User: The target is a ParB N-terminal domain-containing protein from Actinomycetes: MSQREFFQFLAYRWDVTKAQQIAATLPVHRFDPQPWFGWLNAVALNEEHISTVDLDRPIIAVRLREAEGNAMIIDGWHRIARAQREGVTALPIVVLSEDQEYQVRIFGGDKPGKHGS
The starting antibody Fv is: VH: QVQLVQSGGEVKKPGASVKVSCKASGYTSKNSFISWVRQAPGQGLEWMGWIHLAFGVTKYAQKVQGRVSMTIDTHTSTANMELRSLRSDDTAVYYCAKTKQYDILDDDYDDEYVWGQGTTVTVSS VL: DVVMTQSPLSLPVTLGQPASISCRSSQSLVRSNGNTYLSWFQQRPGQSPRRLIYKASNRASGVPDRFSGSGSGTDFTLKISRVEAEDVGVYYCMQDLQIPYTFGGGTKVEIK

Here is the predicted structure of the unmutated complex.
Amino acid sequence: MSQREFFQFLAYRWDVTKAQQIAATLPVHRFDPQPWFGWLNAVALNEEHISTVDLDRPIIAVRLREAEGNAMIIDGWHRIARAQREGVTALPIVVLSEDQEYQVRIFGGDKPGKHGS
Amino acid sequence: QVQLVQSGGEVKKPGASVKVSCKASGYTSKNSFISWVRQAPGQGLEWMGWIHLAFGVTKYAQKVQGRVSMTIDTHTSTANMELRSLRSDDTAVYYCAKTKQYDILDDDYDDEYVWGQGTTVTVSS
Amino acid sequence: DVVMTQSPLSLPVTLGQPASISCRSSQSLVRSNGNTYLSWFQQRPGQSPRRLIYKASNRASGVPDRFSGSGSGTDFTLKISRVEAEDVGVYYCMQDLQIPYTFGGGTKVEIK
């Protein structure tokens, strides 16, 4: 584990590397990104990365207990942006349960901040 | 049944600010957006922005970007829209509306859209 | 953003006669699940909008059966089989496929 990926949004931060490890054991579903294109302006994107991402790598979403099980995409926003540009209507996705989300949550909600806590 | 009740109408001068509130009664689900839509006299419906009830994420229409703030007070179940630096062409009826968030794996769309009663904002010198 | 275009802008009608309103979207409103995400709203004078049709062709609860919606892809129609006096108002199409949900320019229905 030479490098870890993180995703931070609002007051939450997640360990994406750990989420990817959990996701490898879970079913892959079909995801239609089209309703989510409106979210692209609310997340930080590197425009140069959009054309280089692998659309076959599953998107990772997590279900938040504080949001009544609503999902947040924590890995794959560049793939969604590429799907918008290319008219792709199906992407692979894995969804972590609320308990799995809490395991990969670094801080946010009722999980206090600070690495190493 | 969910109802959206908005604050009362206001008369403002150019350069002032207005805050319109939208309170949900009987509402408990955070799987929704509040959209703000305005309608100038004799004109069509113009989308101003949305806010997600669970995450507080906002997106504003470009025409009002920089002048508008949308917030949620979850304690009081109240959405607020503030429009600053008012101009005469901001005169309109302002509506809040609740719309459904699509689930990440399913597309379960209900047929209930809920609109507030509207709040008239008049901007005159 | 998805652009919605309505026609006509004004529609004078005779009581008891049919009326038809057209709406076009700048992109397909069909999702991969096969559903089409187009709603029709009625705004009577002095009132908030009320949804008549969802998913292109389904009547919302309490909407009279004289209202029907049709179309798919990018071209849509709202029909009123026999216009009644209470049908006066402005009708809007709206796409609800992706946020921001956007409206057509409206069609004003008047009794002539």
Where do they meet?

Model: Every structure and binding change here is computed from modelled interfaces, not measured. H: and L: mark the antibody's heavy and light chains, unprefixed residues are the target's, and numbering is sequential along each chain.

Heavy-chain aromatics gather around W39. In CDR-H3, H:I104 sits among F31, W36, A61, A71, I73 and I93, while H:D103 pairs with R63. The light chain meets R30, D32, Q34 and P35.

User: Is H:N31H likely to strengthen binding?

Model: No, it probably weakens it. In CDR-H1, histidine rests against N70 as asparagine does. Elsewhere, L:Q98 gains a hydrogen bond to Q34 and H:V57 leaves L10, so the contacts offer no clear cause.

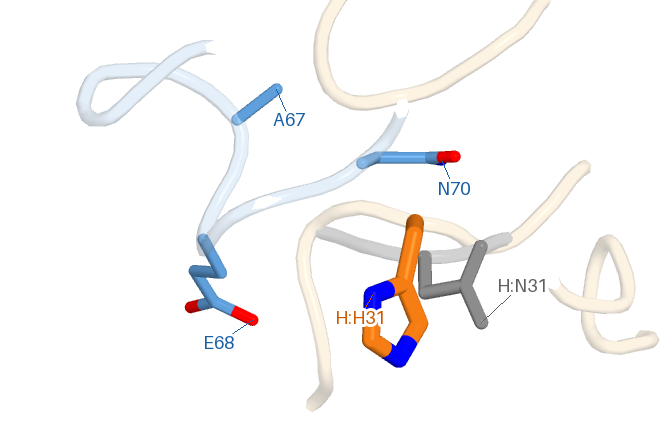
H:N31H near A67, E68 and N70, with the old side chain gray, the new one orange and target residues blue. Throughout, dashed lines are the polar contacts of just the one model drawn; a bond that most other predictions lack is treated as absent in the text.

User: Does H:I104F with L:S32D retain, exceed or fall short of the starting binding?

Model: It is predicted to fall far short, and the antibody cannot be placed reliably. Phenylalanine may crowd the hydrophobic pocket that isoleucine fills. Aspartate replaces a serine hydrogen-bonded to R30 and D32, and may repel D32. Either could be responsible.

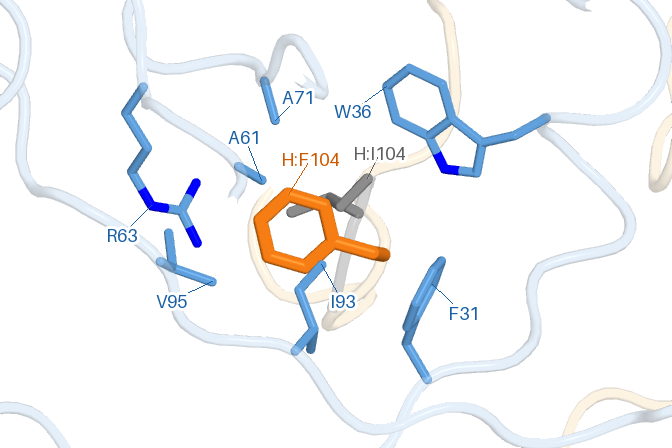
H:I104F among F31, W36, A71 and I93.

User: Is binding lower or higher after H:F33Y?

Model: Higher, by prediction. This CDR-H1 phenylalanine lies against W39, and tyrosine hydrogen-bonds to it, probably helping by adding a hydroxyl while keeping the ring. H:W50 and H:K59 also reach G38. This becomes the working design.

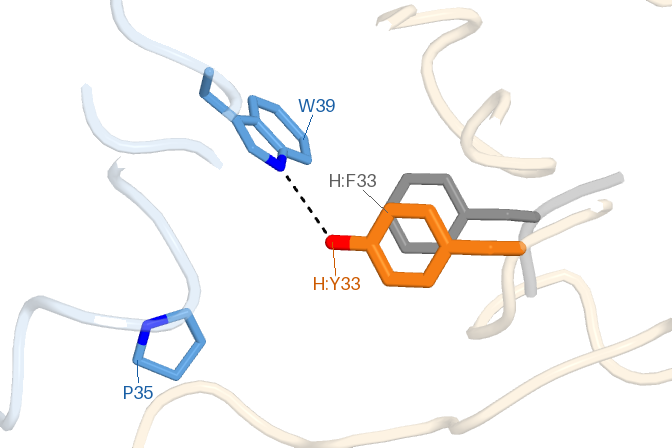
H:F33Y beside P35 and W39.

User: Characterise the binding outcome of H:Y33I with L:A56G.

Model: Impaired binding is expected. Isoleucine loses the W39 hydrogen bond, while position L:56 in CDR-L2 has no steady target contact either way. The lost bond is a plausible cause, though H:D107 also approaches the like-charged D32.

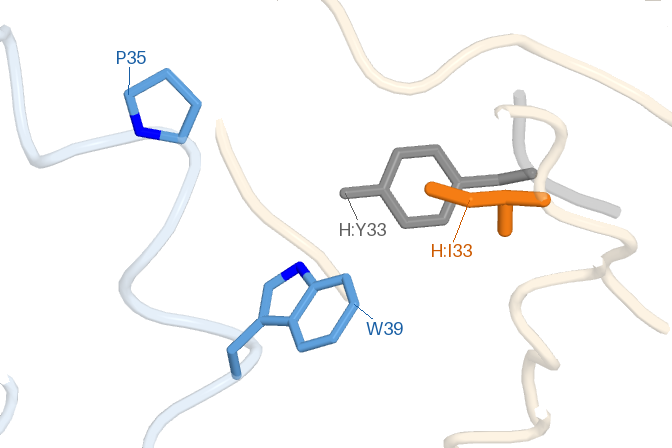
H:Y33I beside P35 and W39.

User: Is H:S29G with H:Y33R likely to strengthen binding?

Model: No, it probably weakens it greatly, leaving no dependable pose. H:S29 only grazes E68, so I suspect the exchange of the W39-bonded tyrosine for a flexible, charged arginine, although glycine could also loosen CDR-H1.

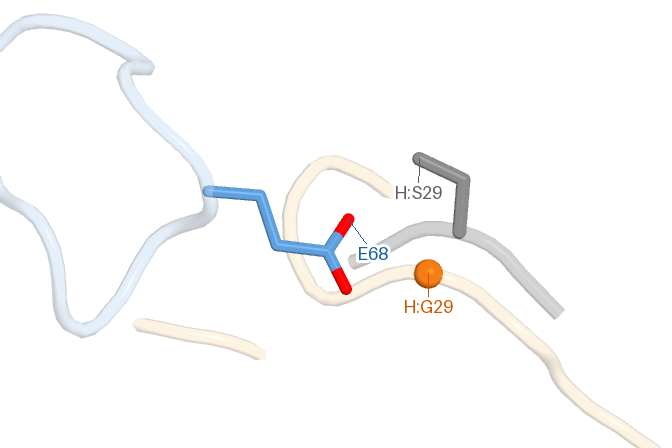
H:S29G near E68.

User: Does H:D103W retain, exceed or fall short of the working design's binding?

Model: It falls far short in the prediction. Tryptophan cannot replace aspartate's salt bridge to R63, and its bulk may not fit. With no trustworthy pose, its own contacts are unknown.

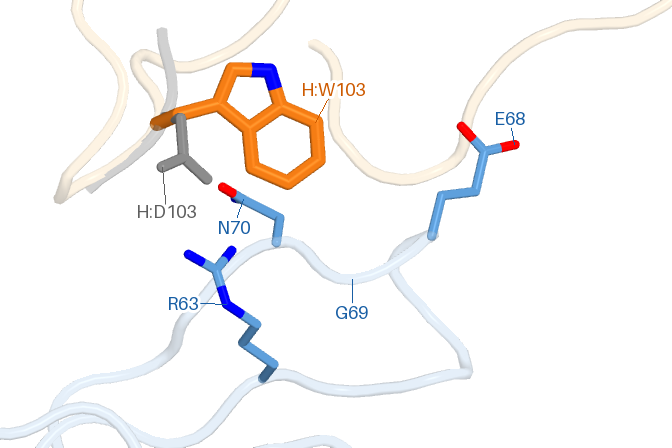
H:D103W near R63, E68 and N70.

User: Is binding lower or higher after H:V57S with H:Y102W?

Model: Much lower, as modelled. Serine in CDR-H2 still meets F9 and W39 but offers these rings less nonpolar surface. Tryptophan in CDR-H3 keeps P35 but loses W36, and H:H52 comes away from W39. Either substitution could drive the drop.

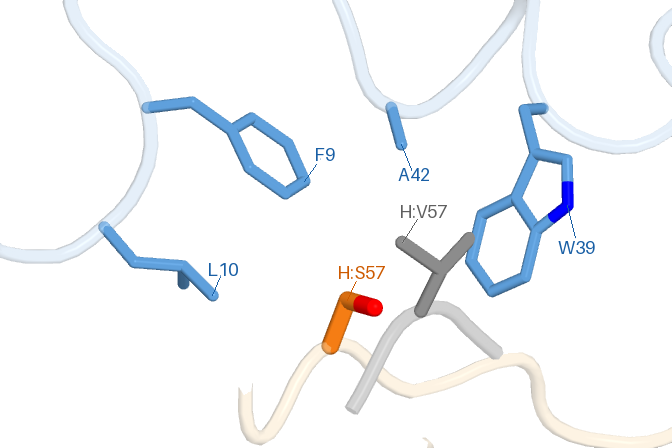
H:V57S beside F9, L10, W39 and A42.

User: Characterise the outcome of H:W50L with L:S32W.

Model: Predicted binding is impaired. Leucine keeps W39 but loses G38, while H:H52 and H:F55 leave W39. L:W32 trades serine's D32 hydrogen bond for packing against R30, F31, D32 and A90. That broader contact may fail to offset a thinner aromatic cluster around W39.

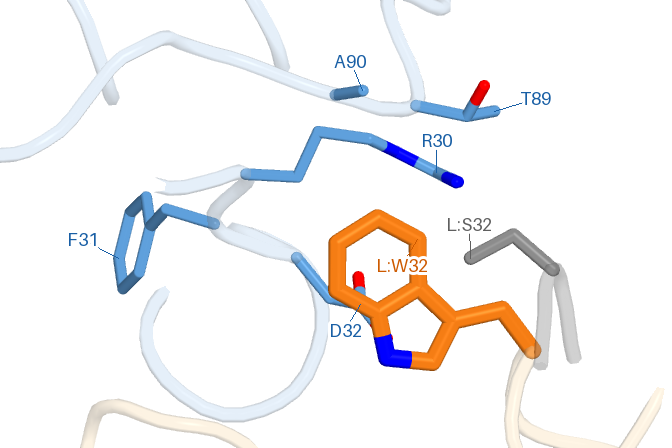
L:S32W near R30, F31, D32 and A90.

User: Is H:A54Y with L:I99H likely to strengthen binding?

Model: Yes, likely. Alanine in CDR-H2 touches only A67, whereas tyrosine also reaches E66 and hydrogen-bonds to Y12. H:K30 gains a bond to the E66 backbone, and H:Q101 one to N70. Position L:99 only brushes G38 either way, so tyrosine seems the likelier contributor, though no variant isolates it. Both join the working design.

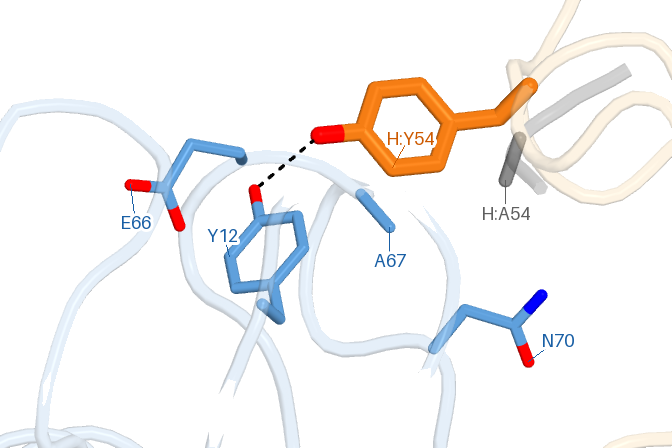
H:A54Y near Y12, E66 and A67.

User: Does H:S29Y with H:Q101F retain, exceed or fall short of that design's binding?

Model: It is expected to fall short. Tyrosine leans on E68 without serine's hydrogen bond, and phenylalanine gives up glutamine's bond to N70 without finding a steady partner. Those polar losses seem to outweigh gains at H:N31 and H:I104.

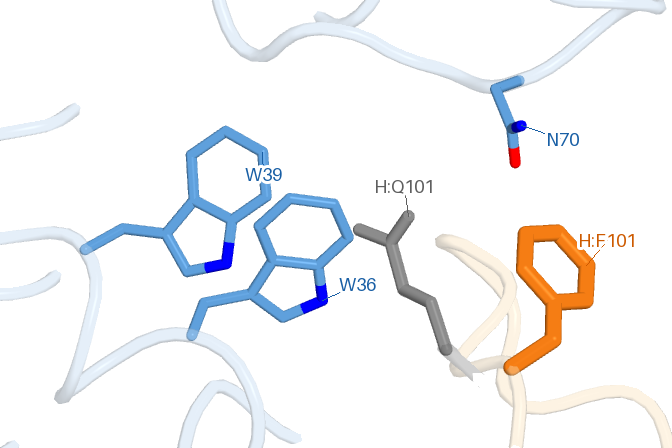
H:Q101F near W36, W39 and N70.

User: Is binding lower or higher after H:N31I?

Model: Lower, in the model. Isoleucine scarcely reaches N70, where asparagine rests. H:Y27 and H:S29 lose hydrogen bonds to E68, and H:K30 loses its bond to E66, suggesting that CDR-H1 shifts.

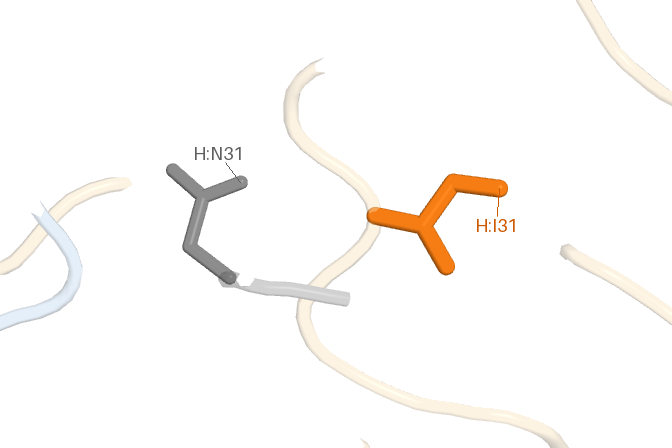
H:N31I, with the old antibody laid onto the new pose and no target residue close enough to draw.

User: Characterise the outcome of H:S29G with H:L105F.

Model: Impaired binding is predicted. Glycine loses serine's E68 hydrogen bond, and neighbouring H:K30 loses bonds to E66 and E68. Phenylalanine meets H29 and V95 of the target just as leucine does, so the contacts point toward CDR-H1 without clearing H:L105F.

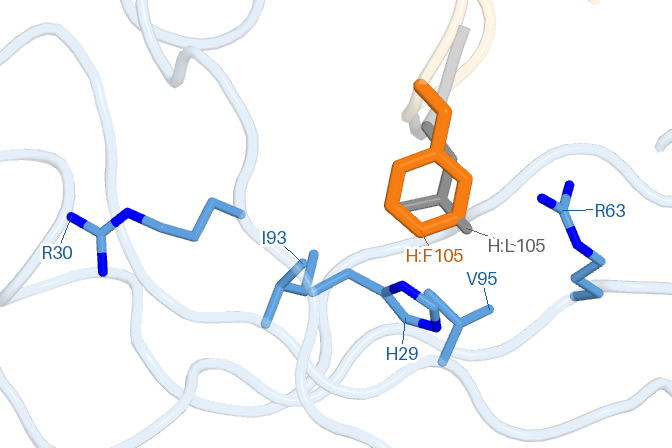
H:L105F near the target's H29, I93 and V95.

User: Is H:Y102P with L:L97F likely to strengthen binding?

Model: Yes, likely. H:Y102 has no steady target contact by now, and proline, which just skims N70, may stiffen CDR-H3. In CDR-L3, leucine's packing against Q34 gives way to a backbone hydrogen bond. L:R31 also reaches Q34, though L:S32 loses its D32 bond. The credit cannot be divided, and both substitutions enter the working design.

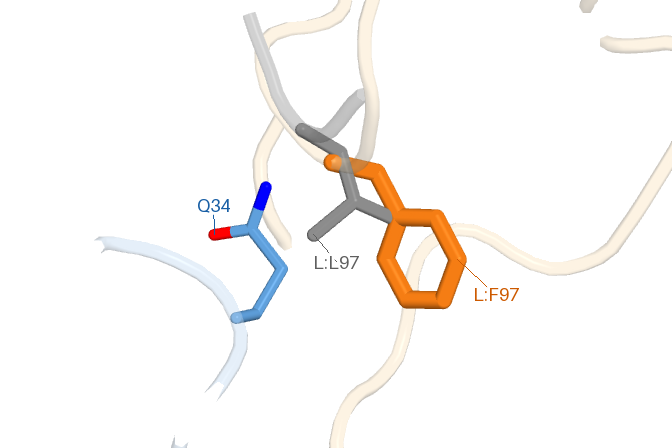
L:L97F beside Q34.

User: Does H:T28V with H:Q101E retain, exceed or fall short of its binding?

Model: It falls short, by prediction. Position H:28 has no steady target contact either way. Glutamate still hydrogen-bonds to N70 and adds contact with W36, so the contacts do not explain the loss. Partly burying a charge may be costly.

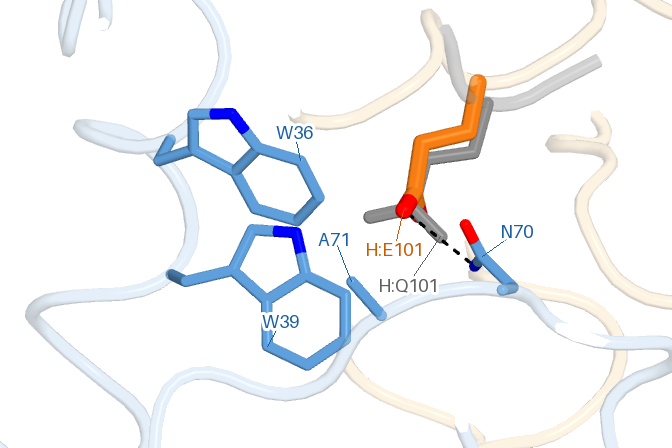
H:Q101E near W36, W39, N70 and A71.

User: Is binding lower or higher after H:Y54N with H:L105S?

Model: Predicted binding is far lower. Asparagine touches A67 but loses Y12 and E66. Serine abandons leucine's contacts with the target's H29 and V95 and hardly reaches R63. Shrinking both side chains probably leaves two patches underfilled.

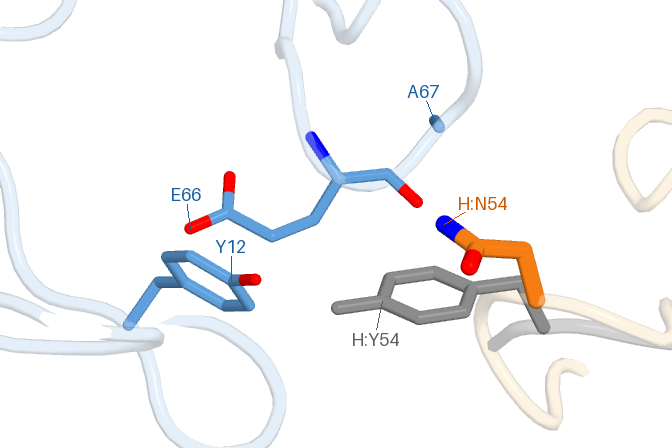
H:Y54N near Y12, E66 and A67.

User: Characterise the outcome of H:V57P.

Model: Modelled binding is impaired. Proline keeps valine's partners, F9, W39 and A42, so local contacts explain little. It may strain the CDR-H2 backbone.

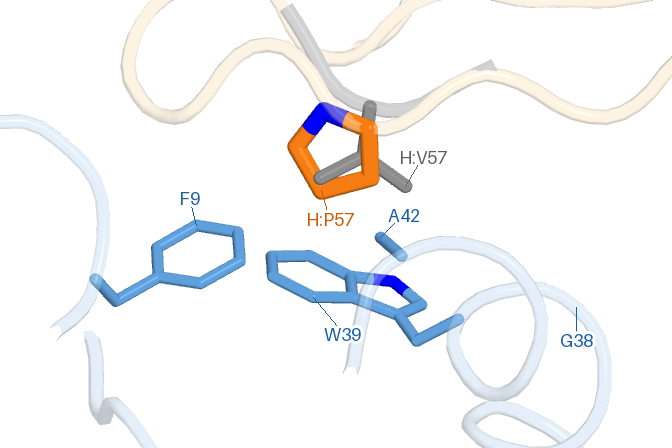
H:V57P beside F9, W39 and A42.

User: Which design is best overall?

Model: The one carrying H:F33Y, H:A54Y, H:Y102P, L:L97F and L:I99H, predicted to bind far better than the start: VH: QVQLVQSGGEVKKPGASVKVSCKASGYTSKNSYISWVRQAPGQGLEWMGWIHLYFGVTKYAQKVQGRVSMTIDTHTSTANMELRSLRSDDTAVYYCAKTKQPDILDDDYDDEYVWGQGTTVTVSS VL: DVVMTQSPLSLPVTLGQPASISCRSSQSLVRSNGNTYLSWFQQRPGQSPRRLIYKASNRASGVPDRFSGSGSGTDFTLKISRVEAEDVGVYYCMQDFQHPYTFGGGTKVEIK

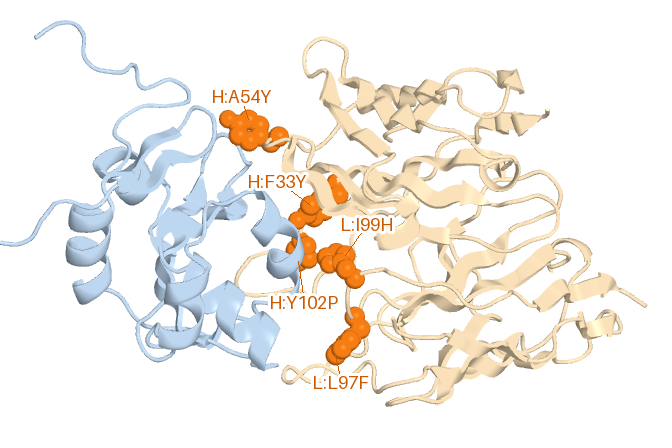
The final complex, with the target pale blue, the antibody pale orange and side chains that differ from the start as orange spheres.

User: What does this target want from a binder?

Model: The predictions favor aromatics around W39, including H:W50, H:H52, H:F55 and a hydrogen-bonding tyrosine at H:33, with valine at H:57 and tyrosine at H:54 reaching Y12. In CDR-H3, they favor aspartate at H:103 for R63 and aliphatic H:I104 and H:L105 against the hydrophobic patch. Neutral, polar H:S29, H:N31 and H:Q101 suit E68 and N70. L:R31 pairs with D32, and H:P102 and L:F97 are favored together.

They disfavor tryptophan at H:103, histidine or isoleucine at H:31 and proline at H:57. With less certainty, since these substitutions come in pairs, they also disfavor removing the rings at H:33, H:50 or H:54, enlarging H:I104, or putting serine at H:57 or H:105.